Substitutions in a Nanobody Directed at a Tail Assembly Chaperone

The surface that the nanobody covered on its target, a tail assembly chaperone, was mostly helical. A phenylalanine and several methionines and leucines formed a hydrophobic patch, bordered by polar and charged side chains and short loops. Every structure and every effect on binding described here was computed from a prediction of the interface, and none was measured.

Target sequence: MTDQPVTEAQPGPKYPHVYVQLTGQDGNAFMVMGLVQRALREAGASKEELDAYLAESMSGDYENLLRVAASWVEVG

Starting nanobody: QVQLQESGGGLVQAGGSLRLSCTYSGQISDDYLHGWFRQAPGKERETVATIAGRTGMTQYADAVKGRFTISRDNAKDTVYLEMNSLKPEDTAVYYCASLDLAVSRPLPINWGQGTQVTVSS

Residues are numbered sequentially along each chain, without an antibody numbering scheme. Substituted residues belong to the binder, and their contact partners to the target. Each trial was made on the baseline, the best design up to that point.

1. Glycine 35, in CDR1, grazed the target's Phe30 and was changed to methionine. Evaluating the substitution suggested much poorer binding. No reliable pose emerged, perhaps because there was little room for a side chain beside the aromatic ring.

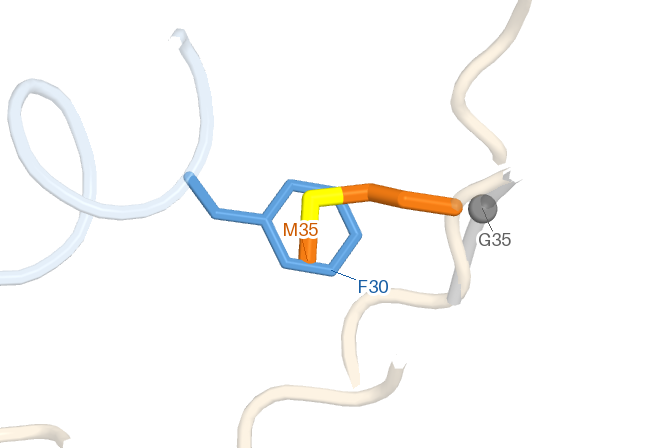
Glycine 35 to methionine, overlaid on the earlier pose near Phe30, with the old residue gray, the new one orange and target residues blue. In every panel, a dashed line is a polar contact in that particular model; the text follows the consensus of the predictions, so the two can differ.

2. Arginine 54, in CDR2, was changed to methionine. It had formed a salt bridge with the target's Asp51 while lying near the like-charged Lys47. The predicted effect was lower affinity. Methionine only brushed the target's Gln37, Lys47 and Leu54, so the salt bridge was probably worth more than relief from the repulsion.

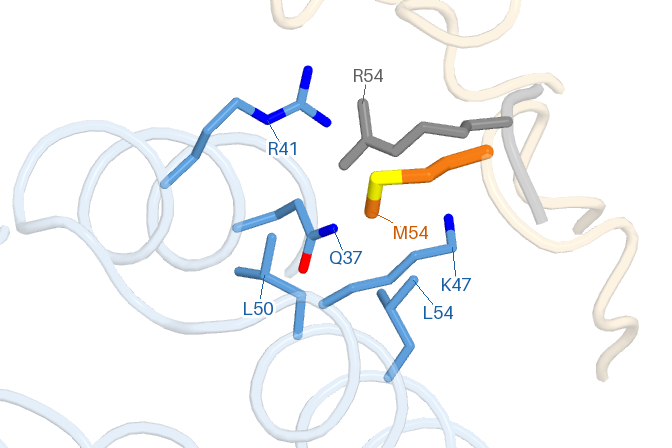
Arginine 54 to methionine near the target's Gln37, Lys47 and Leu54, with the old binder overlaid on the new pose.

3. Leucine 33 went to aspartate, glycine 35 to isoleucine and valine 103 to isoleucine. The leucine had packed against the target's Phe30, Met33 and Leu54, the glycine had grazed Phe30, and the valine's backbone had hydrogen-bonded to Arg41. This binder was predicted to hold far more weakly than the baseline. Its pose was uncertain. Burying a charge and crowding Phe30 were both plausible, unseparated causes.

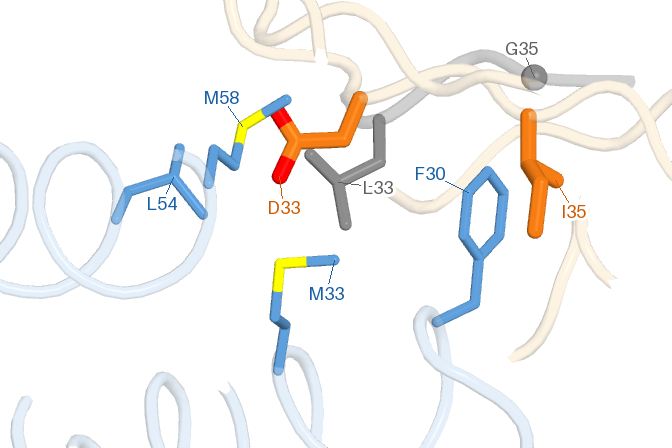
Leucine 33 to aspartate and glycine 35 to isoleucine, overlaid on the earlier pose near the target's Phe30, Met33 and Leu54.

4. Leucine 33, which rested on the target's Phe30, Met33 and Leu54, was changed alone to tryptophan. Computation gave much weaker binding, with no dependable pose. The site apparently required a modest size as well as hydrophobic character.

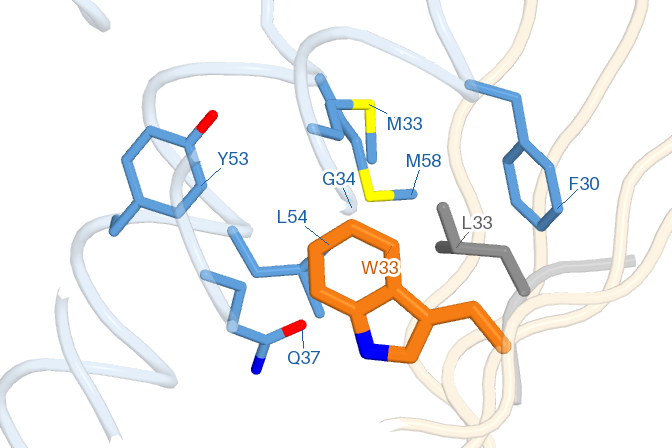
Leucine 33 to tryptophan among the target's Phe30, Met33 and Leu54.

5. Arginine 54 went to tyrosine, valine 103 to tryptophan and leucine 107 to tryptophan. The original residues had supplied, respectively, the Asp51 salt bridge, a backbone bond to Arg41, and packing on the target's Met31, Gly34, Leu35 and Arg38. Modelling suggested poorer binding. The variant could not be placed with confidence, and either the missing charge or the added bulk might have been responsible.

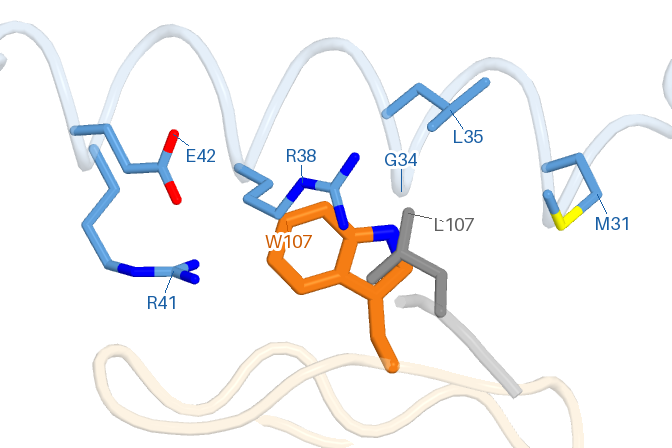
Leucine 107 to tryptophan, overlaid on the earlier pose near the target's Met31, Gly34, Leu35 and Arg38.

6. Histidine 34 went to methionine, methionine 57 to leucine and alanine 102 to glycine. The histidine had grazed Phe30, the methionine had packed on the target's Ala55 and Met58, and the alanine had grazed Arg41. Together the substitutions raised predicted affinity, and all three entered the baseline. Each new residue kept its predecessor's contacts, which left the gain unexplained and no single change identifiable as its source.

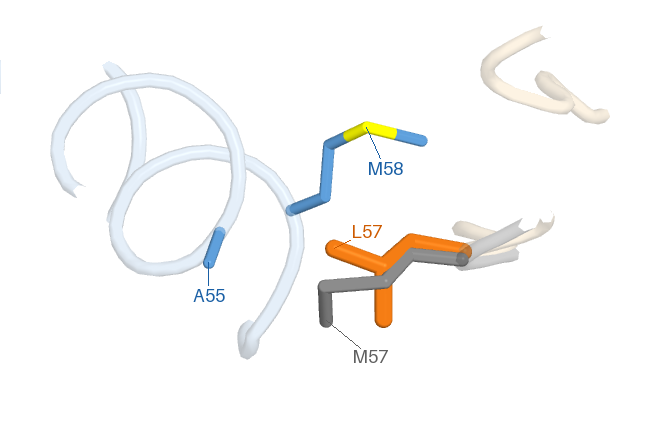
Methionine 57 to leucine beside the target's Ala55 and Met58.

7. Proline 108, a CDR3 residue with no lasting target contact, was changed to lysine. The resulting binder was expected to attach better than the baseline and replaced it. Lysine made no steady contact either, but the binder's Val103 gained a backbone bond to Arg38 and its Leu107 packed on Met31, while its Gln59 lost a bond to the target's Ser57 backbone. Removing proline's constraint may have let the loop settle differently.

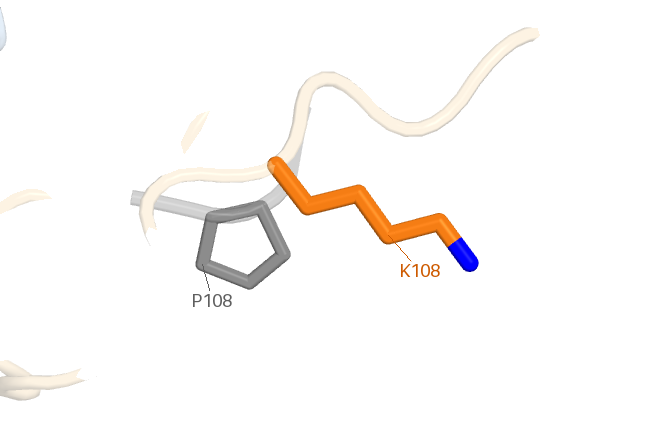
Proline 108 to lysine, with no target residue near enough to show.

8. Leucine 33 went to tryptophan, glycine 35 to tyrosine and threonine 58 to tyrosine. The leucine had packed on the target's Phe30 and Met33, while the glycine had grazed Phe30 and the threonine Met58. Computed binding was far weaker, and no trustworthy pose was found. The tryptophan had been disruptive alone in trial 4, so little could be learned about the tyrosines.

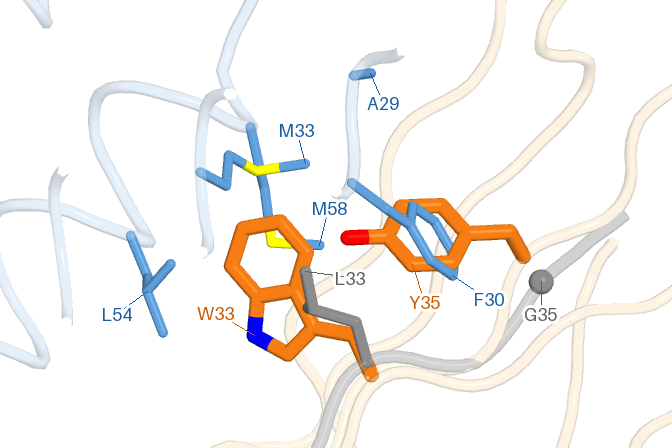
Leucine 33 to tryptophan and glycine 35 to tyrosine, overlaid on the earlier pose near the target's Phe30, Met33 and Met58.

9. Glycine 53, in CDR2, had no steady contact with the target and was changed to serine. The calculation suggested better binding, and the serine was carried forward. It too stayed clear of the target, and the only new interaction placed the binder's Arg54 near the like-charged Lys47. The contacts did not explain the gain, although serine may have steadied the loop.

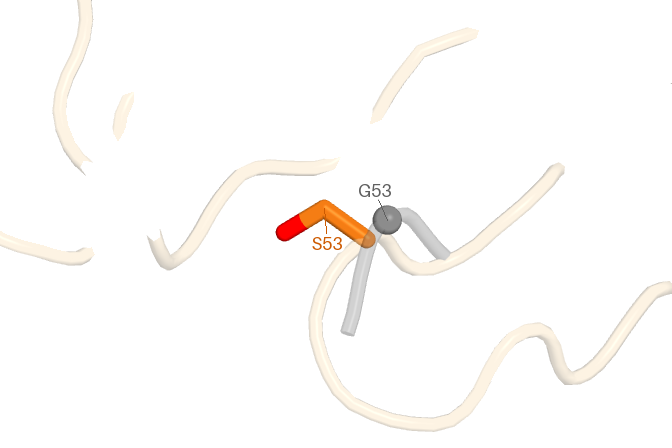
Glycine 53 to serine, with no target residue within drawing range.

10. Glycine 102, which lightly touched Arg41, was changed to aspartate. This left predicted affinity about the same, and the baseline stood. The backbones of the binder's Asp102 and Asp100 now bonded to Arg38, and its Asp31 formed a salt bridge with Arg41. Its Val103 gained packing on Arg38 but lost the bond to Arg41. The rearrangements appeared to cancel.

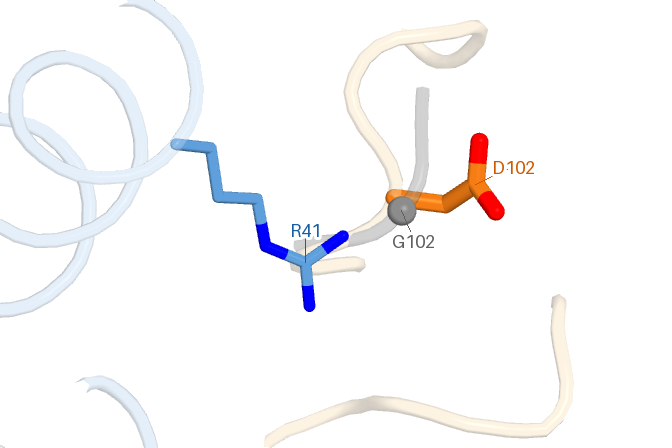
Glycine 102 to aspartate near the target's Arg41.

11. Leucine 99, packed against Phe30, was changed to methionine. This binder was predicted to hold less well than the baseline. Methionine reached both Phe30 and Met31, and the binder's Asp31 paired with Arg41. However, the binder's Leu107 lost its contact with Met31, Ile109 with Asn28, and Val103 with Arg41. Leucine probably fitted better with the rest of CDR3.

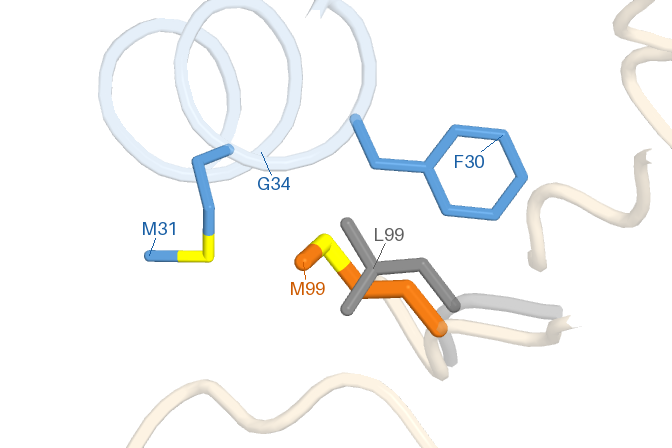
Leucine 99 to methionine beside the target's Phe30 and Met31.

12. Methionine 34 went to arginine, glutamine 59 to valine and leucine 107 to isoleucine. The methionine had grazed Phe30, and the glutamine had packed on Met58 and bonded to the backbone of Met58 and Gly60. The leucine had lain against the target's Met31, Gly34, Leu35 and Arg38. Computation indicated much weaker binding. The nonpolar contacts persisted, but valine could not make glutamine's hydrogen bonds. That loss was one possible cause, and the new charge near Phe30 another.

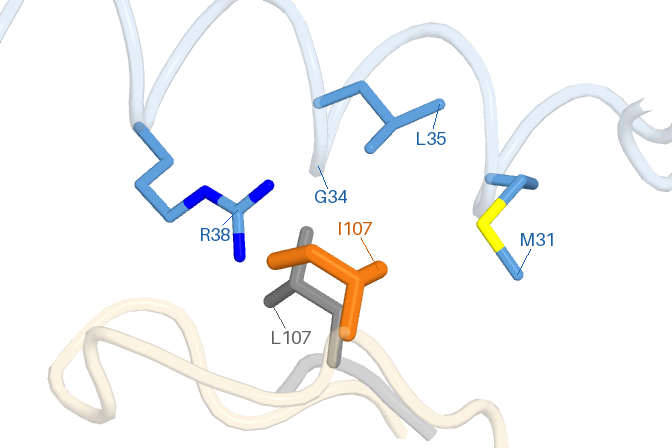
Leucine 107 to isoleucine against the target's Met31, Gly34, Leu35 and Arg38.

13. Arginine 105, whose backbone bonded to the target's Arg38, was changed to serine. Modelling suggested essentially unchanged binding, so arginine stayed. Serine kept the bond, as suited a contact made by the main chain.

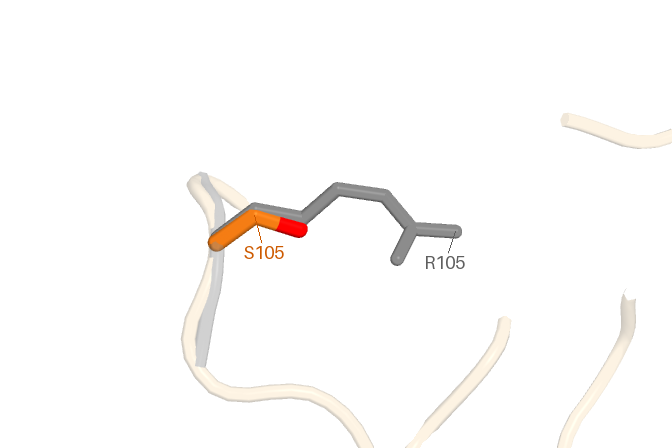
Arginine 105 to serine, with no target residue close enough to appear.

14. Methionine 34 went to leucine, threonine 55 to alanine and leucine 99 to glutamate. The methionine had grazed Phe30, the threonine had packed on Asp51, and the leucine had packed on Phe30. The combination sharply lowered predicted affinity. Alanine lost contact with the target, glutamate lay against Phe30, and the binder's packing on Asn28 and Arg38 diminished despite some gains elsewhere. A carboxylate on the hydrophobic patch was a likely liability, though it was not tested alone.

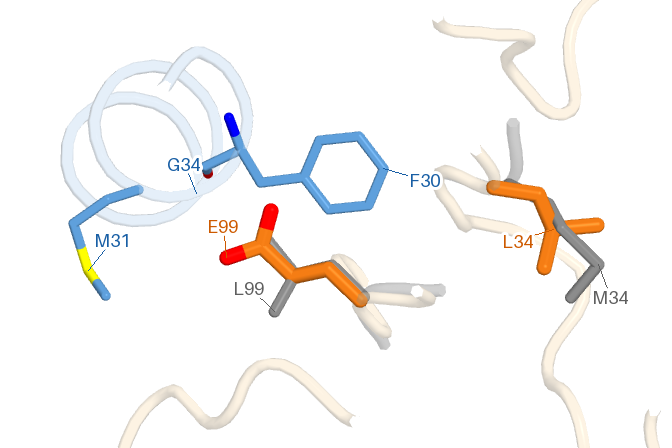
Leucine 99 to glutamate and methionine 34 to leucine near the target's Phe30, Met31 and Gly34.

15. Leucine 101, which packed on the target's Gln37 and bonded through its backbone to Arg41, was changed to glutamine. The variant was expected to bind less well than the baseline. Its backbone bond survived, but the packing disappeared, as did the bond from the binder's Val103 to Arg41. Nonpolar contact here may have helped position the loop.

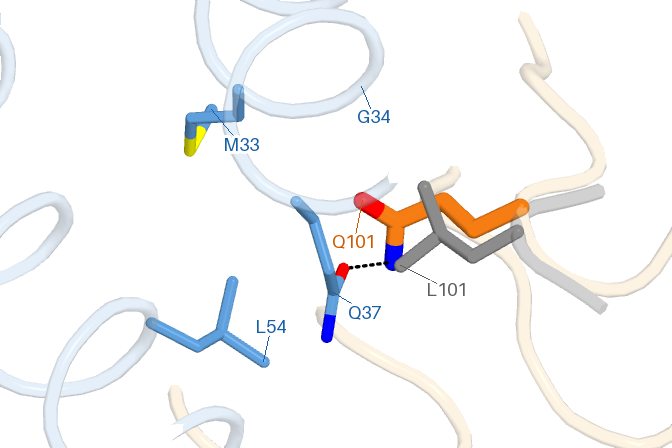
Leucine 101 to glutamine near the target's Met33, Gln37 and Leu54.

16. Leucine 57 went to tyrosine, leucine 99 to glycine and proline 106 to leucine. The first had packed on Ala55 and Met58, the second had packed on Phe30, and the third had grazed Arg38. Computed binding was much weaker, and the pose was unresolved. Removing a side chain from Phe30 could have contributed, but the three effects were inseparable.

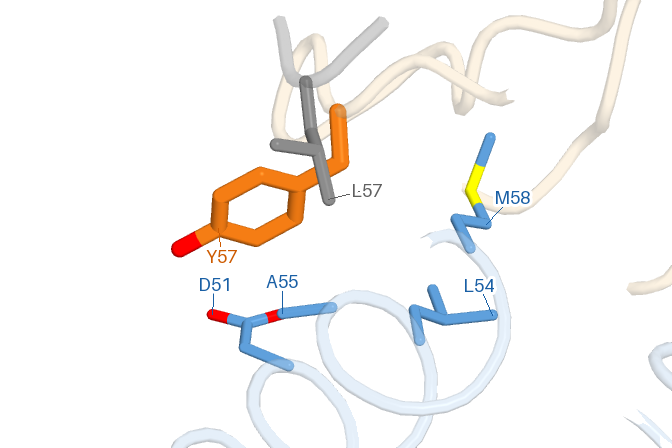
Leucine 57 to tyrosine near the target's Asp51, Ala55 and Met58.

17. Arginine 105, with its backbone bond to Arg38, was changed to tyrosine. The calculation suggested about equal binding, and the baseline was retained. The bond persisted, as it had with serine, implying that this side chain mattered little.

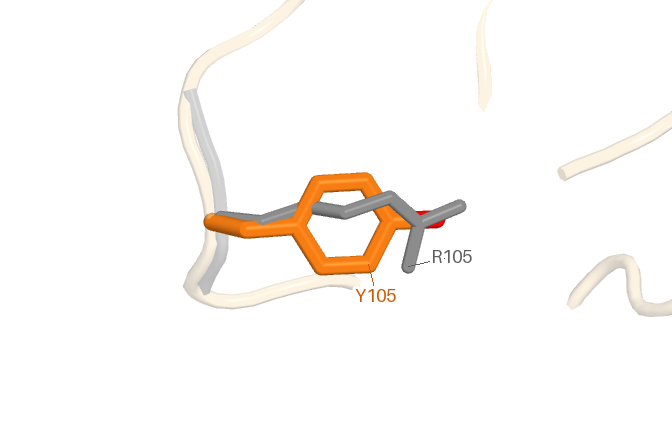
Arginine 105 to tyrosine, with no target residue near enough to draw.

18. Leucine 101, packed on Gln37 and backbone-bonded to Arg41, was changed to asparagine. Predicted affinity fell steeply. Asparagine kept the backbone bond and hydrogen-bonded to Gln37, yet the packing and the binder's Val103 bond to Arg41 were again lost. As with glutamine, a polar amide seemed a poor replacement for leucine.

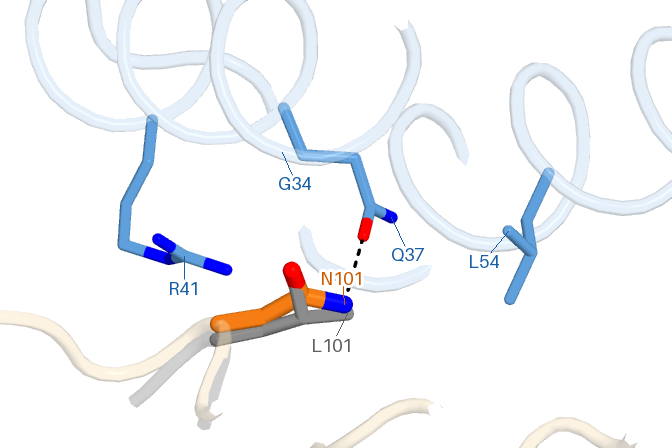
Leucine 101 to asparagine near the target's Gln37, Arg41 and Leu54.

The best design was that of trial 9, which had a confidently modelled interface and was predicted to bind far better than the starting nanobody. It carried histidine 34 to methionine, glycine 53 to serine, methionine 57 to leucine, alanine 102 to glycine and proline 108 to lysine.

Final sequence: QVQLQESGGGLVQAGGSLRLSCTYSGQISDDYLMGWFRQAPGKERETVATIASRTGLTQYADAVKGRFTISRDNAKDTVYLEMNSLKPEDTAVYYCASLDLGVSRPLKINWGQGTQVTVSS

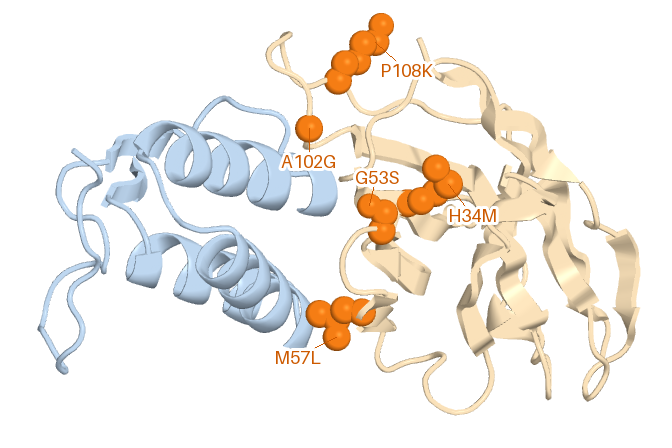
The final complex, with the target pale blue, the binder pale orange and side chains that differ from the start as orange spheres.

The predictions favored a hydrophobic enclosure for the target's Phe30, built from the binder's Leu33, Phe37, Thr50, Leu99 and Ile109, with room left by Gly35. Nearby, binder leucines at 57, 101 and 107 covered the target's Met58, Gln37 and Met31, respectively. At the edges, the predictions favored the binder's Arg54 against Asp51 and, less certainly, its Gln59 against the target backbone. CDR3 engaged the target's Arg38 and Arg41 largely through its main chain, and positions 102 and 105 tolerated different side chains. Predicted gains came from changes that preserved the core packing, two of them at positions without steady target contact. The predictions argued against bulk at binder positions 33 and 35, polar amides at 101, replacement of Leu99 and loss of the charge at 54.